The target is a bacterial transcriptional regulator of the ArsR family.

Target sequence: MSTAARALPHPDLVDVDLPQVLFALSDPTRLHLVRELDAQGPLSVAQCQAAGGDVPKSTFSHHLRTLREAGLIWSIPDGRRRTIELRRDDVDHRFPGLLAAVLATGRGGATAPDLPDLTPAPSRSASTVRATS

Starting minibinder sequence: SKEEEELLKEVKKIAKNIKNEDDKIYFLARIYENLKKRGKDDDKLFIKLLKVLAKVMKELKKKKKK

Predicted structure:
Amino acid sequence: MSTAARALPHPDLVDVDLPQVLFALSDPTRLHLVRELDAQGPLSVAQCQAAGGDVPKSTFSHHLRTLREAGLIWSIPDGRRRTIELRRDDVDHRFPGLLAAVLATGRGGATAPDLPDLTPAPSRSASTVRATS
Amino acid sequence: SKEEEELLKEVKKIAKNIKNEDDKIYFLARIYENLKKRGKDDDKLFIKLLKVLAKVMKELKKKKKK
């Protein structure tokens, strides 16, 4: 009698780079799913698949794996089921501002420039040690 | 569309000159806010921009690998 889903590997976000995360988000289904997890909190796999539309189960499994391997979601056994959860705090810590940019949860300014300007990001006091040689 | 392609080319050009991750994330946020303000927050264009940025950043990272 198998009553528990198997644990899956999840990366430490220090080992994940920004291009991998952007590739993981560069798909309509995956982007929508991350937004749903942000809005609704933890979901079962069935709820995630329903939110993802009419994609085949094998394609949907690949979507979840892509998000997991990019460090964007937890896929955690919950008895016989599996719960999917956005790794919000981890991602916000590793990539400050990324989720806000992708999820459009903030409100913009009053001006509408023609093309984005390159502006230096404000300096931040780092609380983590940056000691390398 | 022609406007879309020109935007993608400009984003790629600018992104090649941004070195650190925080500035790249800030740039992404500025792009999204600009699209939203112009009523062009269509996910299709935003997803294309994500792919372009990811590709550029991966190419820059290859140059730094030891």
């Amino acid at each position: 009698m198998s009553t528990a889903a198997r644990a899956l590997p999840h990366p430490d976000l220090v080992d994940v780079d920004l291009p991998q995360v952007l590739f993981a988000l560069s798909d309509p289904t995956r982007l929508h799913l991350v937004r749903e997890l942000d809005a609704q909190g933890p979901l079962s796999v069935a709820q995630c698949q329903a939110a993802g539309g009419d994609v085949p189960k094998s394609t949907f499994s690949h979507h979840l794996r892509t998000l997991r391997e990019a460090g964007l979601i937890w896929s955690i056994p919950d008895g016989r089921r599996r719960t999917i959860e956005l790794r919000r705090d981890d991602v916000d810590h590793r990539f400050p501002g990324l989720l806000a940019a992708v999820l459009a949860t903030g409100r913009g300014g009053a001006t509408a420039p023609d093309l984005p300007d390159l502006t230096p990001a404000p300096s931040r006091s780092a609380s983590t040690v940056r000691a390398t040689s | 569309s022609k406007e879309e392609e020109e935007l993608l080319k400009e984003v790629k050009k600018i992104a090649k000159n941004i070195k650190n991750e925080d500035d790249k994330i800030y740039f992404l946020a500025r792009i999204y806010e600009n699209l939203k303000k112009r009523g062009k927050d269509d996910d299709k264009l935003f997803i294309k921009l994500l792919k372009v940025l990811a590709k550029v950043m991966k190419e820059l990272k290859k140059k730094k690998k030891k």

All structures and binding effects here are computed estimates that still need experimental confirmation.

The first mutant modeled is p.Asp23Val + p.Arg30His, and it appears to impair binding severely. In the starting design, binder Asp23 has no stable partner on the target, and Arg30 only grazes target Pro116 and Asp117. The mutant cannot be placed reliably on the target. Losing two charged residues might disturb the binder's second helix, but these sparse contacts do not explain the result.

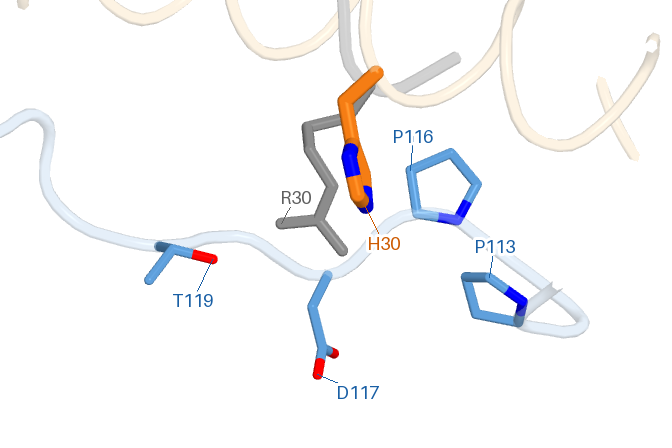
p.Arg30His overlaid on the starting pose near target Pro116 and Asp117, with the old side chain gray, the new one orange and target residues blue. Each close-up shows one of several predicted models, with close polar atoms joined by dashes; the description keeps to bonds found in a majority of the models.

Grafting p.Arg30Glu + p.Ala54Leu onto the incumbent, still the starting design, loosens its predicted grip. Binder Glu30 gives up the arginine's faint contacts. Ala54, in the third helix, nestles against target Pro19, Leu22 and Phe23, whereas Leu54 keeps only Pro19 and Phe23. The binder repositions, bringing its Lys24 against target Leu18. Leucine may be too bulky for this spot, although the two mutations cannot be separated.

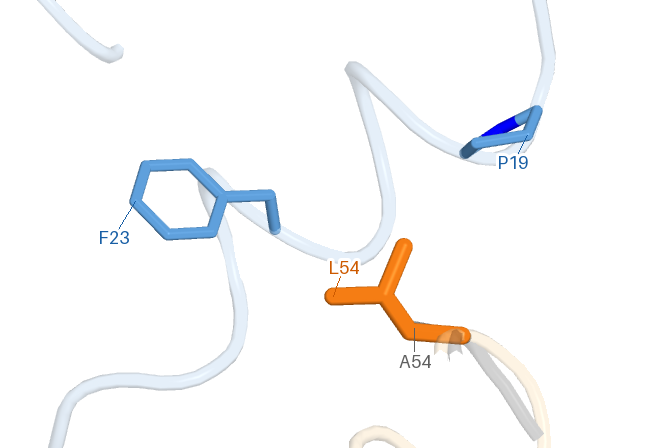
p.Ala54Leu beside target Pro19 and Phe23, with the old binder overlaid on the new pose.

Predicted binding after p.Phe46Val + p.Ala54Leu is far worse than that of the incumbent. Binder Phe46 originally rests against target Val102 and Ala54 against the Pro19, Leu22 and Phe23 patch, but the mutant has no trustworthy docked arrangement. Both mutants carrying Leu54 fare poorly, which is consistent with crowding there and leaves the effect of Val46 alone unresolved.

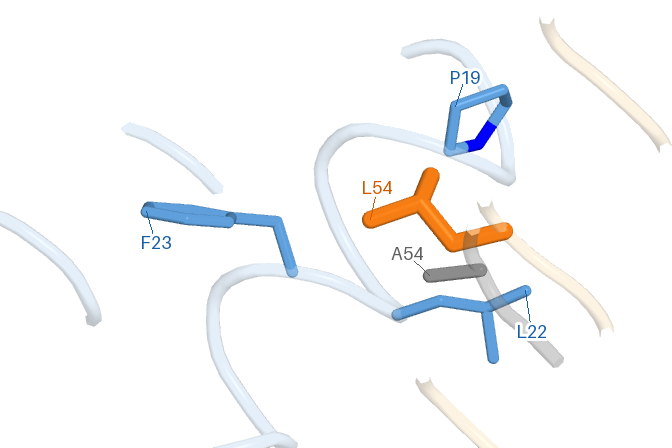
p.Ala54Leu with target Pro19, Leu22 and Phe23.

Versus the incumbent, p.Tyr32Leu + p.Lys44Ala is predicted to bind better. In the binder's second helix, Tyr32 leans on target Ala104, while Leu32 meets Ala101 and Thr105. The binder settles differently, and its Phe46 also reaches target Thr105. Position 44 makes no lasting contact as either lysine or alanine. A compact aliphatic residue plausibly fits these small target side chains better than an aromatic ring, but the gain belongs to the pair. Both mutations are carried forward in the new incumbent.

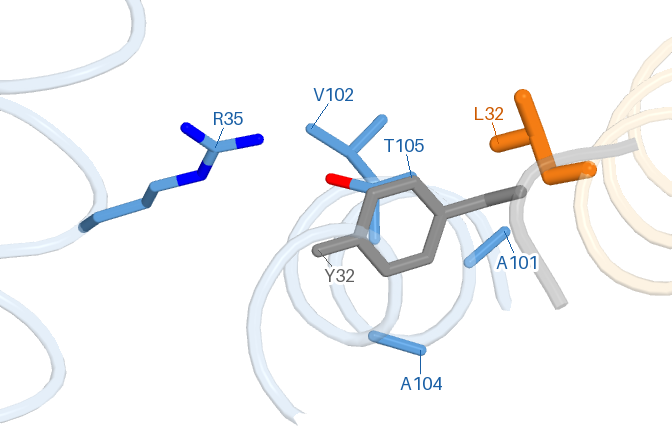
p.Tyr32Leu among target Ala101, Val102, Ala104 and Thr105.

Engineered into the incumbent, p.Phe27Leu + p.Asp41His greatly loosens modeled binding. Binder Phe27 lies against target Leu118, and Leu27 finds no steady partner. In the binder's loop, Asp41 only brushes target Thr105, whereas His41 contacts Gly108 and Gly109 and hydrogen-bonds to their backbone. As the binder moves, its Leu28 gains target Leu98, but Glu21 loses Leu18 and Phe95, and Ile25 loses Leu18. New bonds to a probably flexible glycine stretch seem poor compensation for the lost hydrophobic packing.

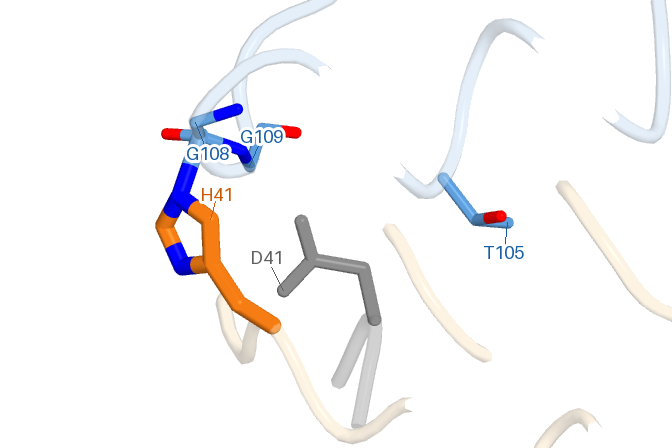
p.Asp41His with target Thr105, Gly108 and Gly109.

The modeled interaction made by the p.Arg30Gln mutant keeps roughly the strength of the incumbent. Binder Arg30 only skims target Asp117, and Gln30 has no persistent contact. The positive charge therefore seems dispensable, which suggests, without proving, that the partner mutations mattered more in the earlier His30 and Glu30 mutants. The incumbent keeps Arg30.

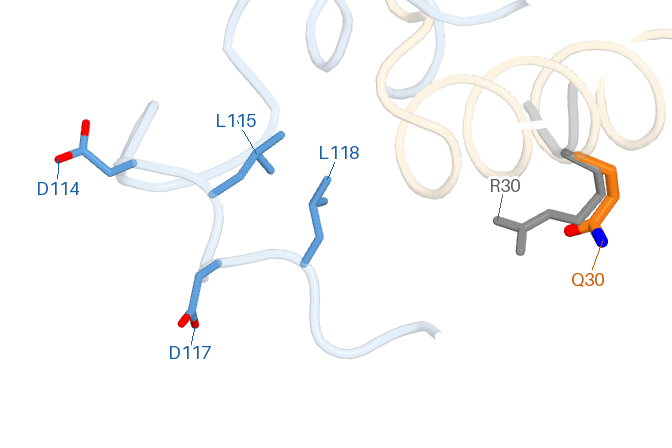
p.Arg30Gln near target Asp114, Leu115, Asp117 and Leu118.

When p.Asp43His is modeled, it appears to impair binding badly. Asp43, early in the binder's third helix, forms a salt bridge with target Arg35. With histidine, no dependable complex emerges. A bulkier, mostly neutral ring cannot replace a carboxylate opposite arginine, so this single mutation points to the charge pair as an anchor.

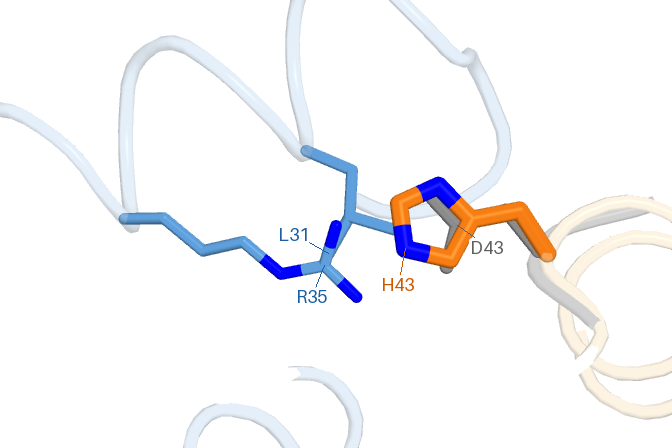
p.Asp43His overlaid on the incumbent's pose beside target Leu31 and Arg35.

Grafting p.Glu21Asp onto the incumbent leaves its predicted grip essentially unchanged. Binder Glu21, in the second helix, contacts target Leu18 and Phe95 and pairs with Arg94. Asp21, one methylene shorter, loses Phe95 but retains Leu18 and the salt bridge as the binder adjusts. Either acid apparently serves here, and Glu21 stays.

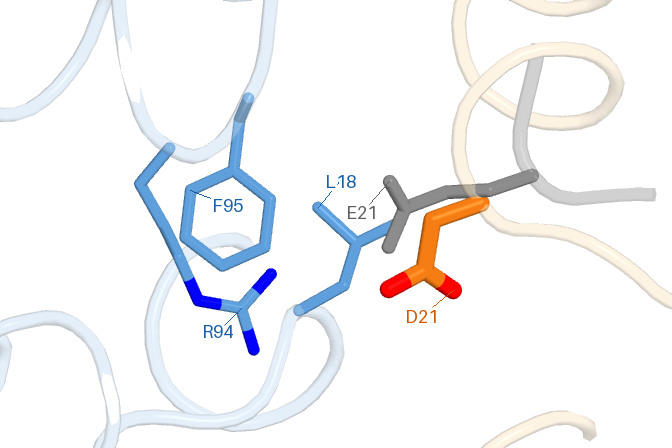
p.Glu21Asp with target Leu18, Arg94 and Phe95.

Computed binding after p.Ile47Leu is much worse than that of the incumbent. Ile47, in the binder's third helix, sits against target Ser26, Asp27 and Pro28. Leu47 keeps all three and adds Leu31, with a change in the binder's placement. The contacts alone do not account for the drop. Isoleucine's branch next to the backbone may fit this target loop in a way its isomer cannot.

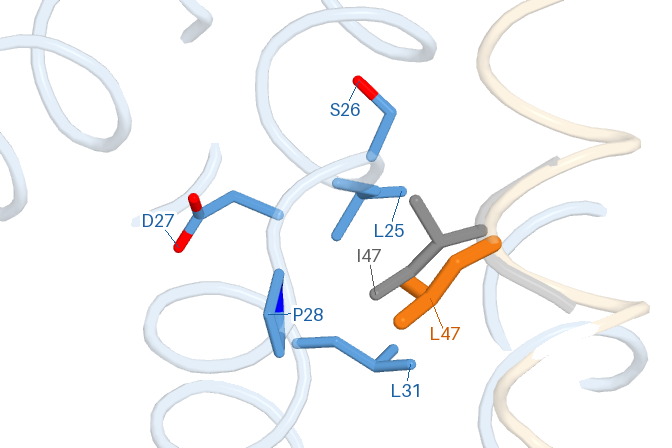
p.Ile47Leu against target Ser26, Asp27, Pro28 and Leu31.

Versus the incumbent, p.Leu53Met is expected to bind about equally well. Both leucine and methionine at this third-helix position make only glancing contact with target Leu22, although the binder moves. The site seems peripheral enough to accept a similar hydrophobic residue, and Leu53 is retained.

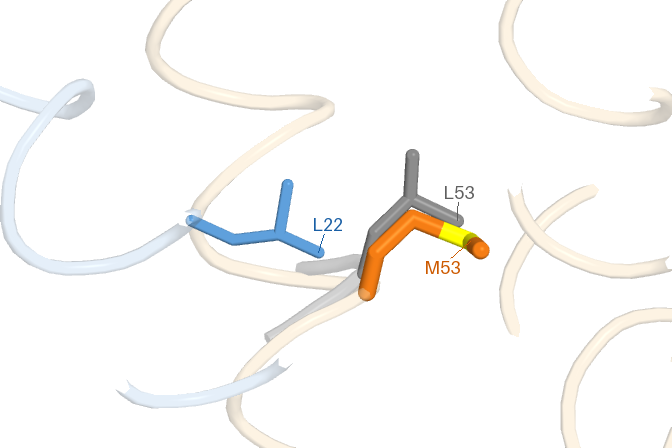
p.Leu53Met next to target Leu22.

Introduced into the incumbent, the p.Met57Ala mutation sharply loosens predicted binding. Met57, farther along the binder's third helix, spans target Leu18, Pro19 and Leu22, while Ala57 reaches only Pro19. The binder reorients and its Lys58 picks up target Pro19, but Glu21 loses Phe95 and Leu32 loses Thr105. The long nonpolar side chain probably both covers this hydrophobic patch and helps keep the neighboring helix seated.

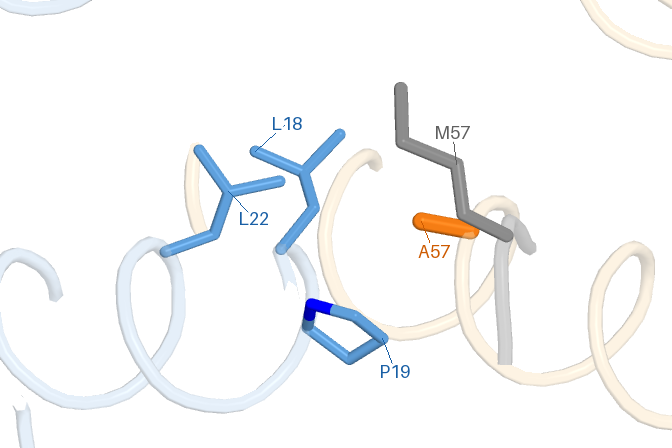
p.Met57Ala with target Leu18, Pro19 and Leu22, the old binder overlaid on the new pose.

The computed interaction made by the p.Ile47Met mutant loses a great deal of strength against the incumbent. Where binder Ile47 fits against target Ser26, Asp27 and Pro28, methionine yields no credible binding mode. Leucine and methionine are both hydrophobic and similar in size to isoleucine, but neither is beta-branched. Their shared result suggests that this site selects for shape.

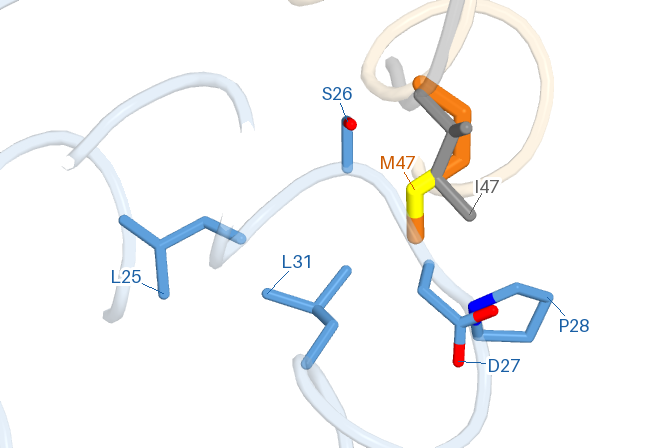
p.Ile47Met overlaid on the incumbent's pose near target Ser26, Asp27 and Pro28.

Modeled next is p.Glu33Pro, which appears to impair binding heavily. Binder Glu33 only just reaches target Ala112, and Pro33 lightly touches Ala101, Ala104 and Thr105. The binder is displaced, separating its Glu21 from target Phe95 and its Leu32 from Thr105. Proline lacks the backbone NH needed for helical hydrogen bonding, so it likely distorts the second helix right beside Leu32.

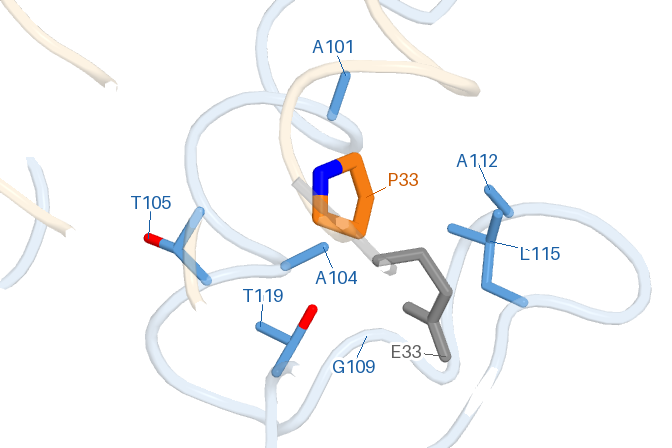
p.Glu33Pro near target Ala101, Ala104, Thr105 and Ala112.

Grafting p.Glu33Ala + p.Leu50Val onto the incumbent loosens its predicted grip drastically. Binder Glu33 has only its marginal contact with target Ala112, while Leu50, in the third helix, presses against Leu25 and Ser26. The mutant's position on the target is too uncertain to assign contacts. Valine is shorter and less favorable in helices than leucine, making it a plausible cause. However, it is not tested alone, and both mutants lacking Glu33 do poorly.

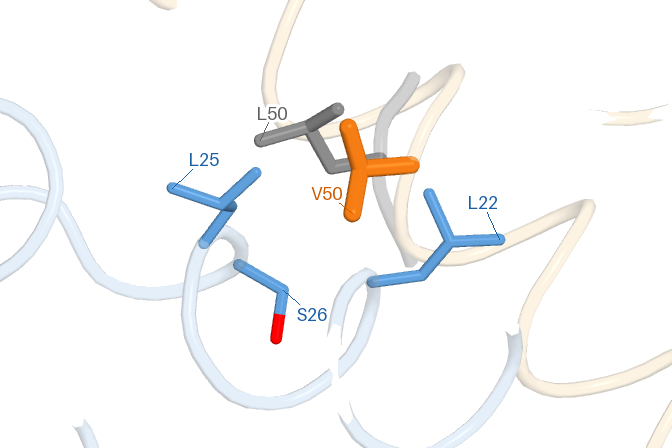
p.Leu50Val with target Leu22, Leu25 and Ser26.

Predicted binding after p.Phe46Val is far better than that of the incumbent. Binder Phe46 touches target Leu31, Val102 and Thr105, and Val46 retains only Thr105. In exchange, binder Leu32 gains target Val102, and Asp41 comes firmly against Thr105. Removing the ring may make room for these neighbors. The earlier Val46 mutant also carried Leu54 and still had Tyr32 and Lys44, so either Leu54 masked the benefit or the benefit depends on the newer background. Val46 is carried forward in the new incumbent.

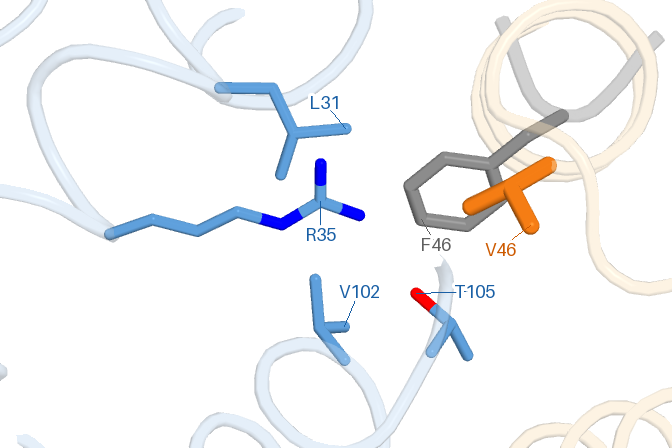
p.Phe46Val among target Leu31, Arg35, Val102 and Thr105.

Versus the incumbent, p.Leu28Phe + p.Lys36Ser is predicted to bind far worse. In the binder's second helix, Leu28 is in slight contact with target Leu22 and Leu98, and Phe28 bears more fully on Leu22. Lys36 lies along target Ala104, which the short Ser36 scarcely reaches. Binder Glu21 also loses target Phe95, and Lys24 loses Leu18. The ring may wedge the helix away, or the lysine's aliphatic stem may be missed, and this pair cannot distinguish the two.

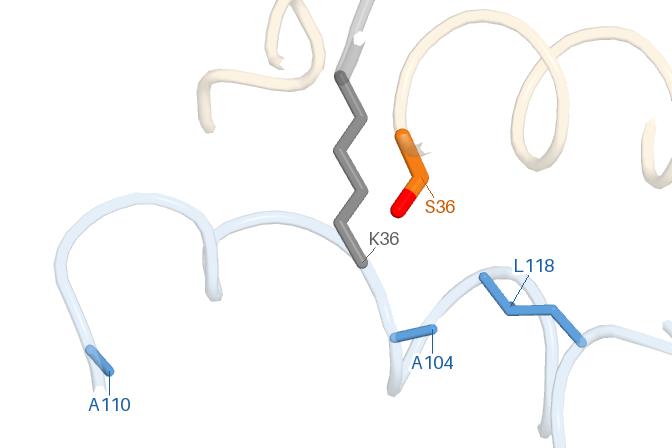
p.Lys36Ser near target Ala104, Ala110 and Leu118.

The best design overall carries p.Tyr32Leu + p.Lys44Ala + p.Phe46Val. It is predicted to bind far better than the starting design, with a confidently modeled interface.

Final sequence: SKEEEELLKEVKKIAKNIKNEDDKIYFLARILENLKKRGKDDDALVIKLLKVLAKVMKELKKKKKK

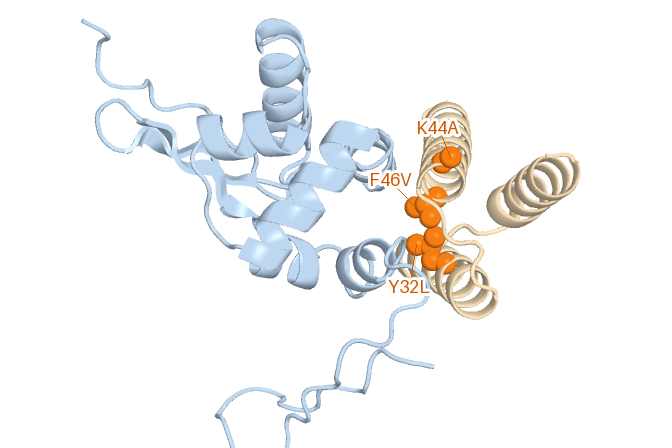
The whole final complex, with the target pale blue, the binder pale orange and the side chains that differ from the start as orange spheres.

Against this target, the predictions favor two binder helices with closely fitted hydrophobic side chains, flanked by salt bridges. On the third helix, they favor isoleucine at 47 against target Ser26 to Pro28, and a long nonpolar residue, Met57, over target Leu18, Pro19 and Leu22. Leu50 and a small Ala54 also look worth keeping, although they were changed only in pairs. On the second helix, binder Ile25 covers target Leu18, Phe95 and Leu98. Around target Ala101, Val102 and Thr105, compact aliphatic Leu32 and Val46 are preferred to the original aromatics, and binder Asp41 hydrogen-bonds to the Gly106 backbone nearby.

The favored charges are Asp43 opposite target Arg35 and either acid at 21 opposite target Arg94, while binder Lys61 pairs with target Asp17 but is untested. Binder positions 30 and 53 tolerate glutamine and methionine, respectively. The predictions argue against leucine or methionine at 47, histidine at 43, truncating Met57, proline at 33 and, less certainly, extra bulk at 28 or 54. A new local contact is a poor guide by itself, especially when it comes with lost packing around target Leu18 and Phe95.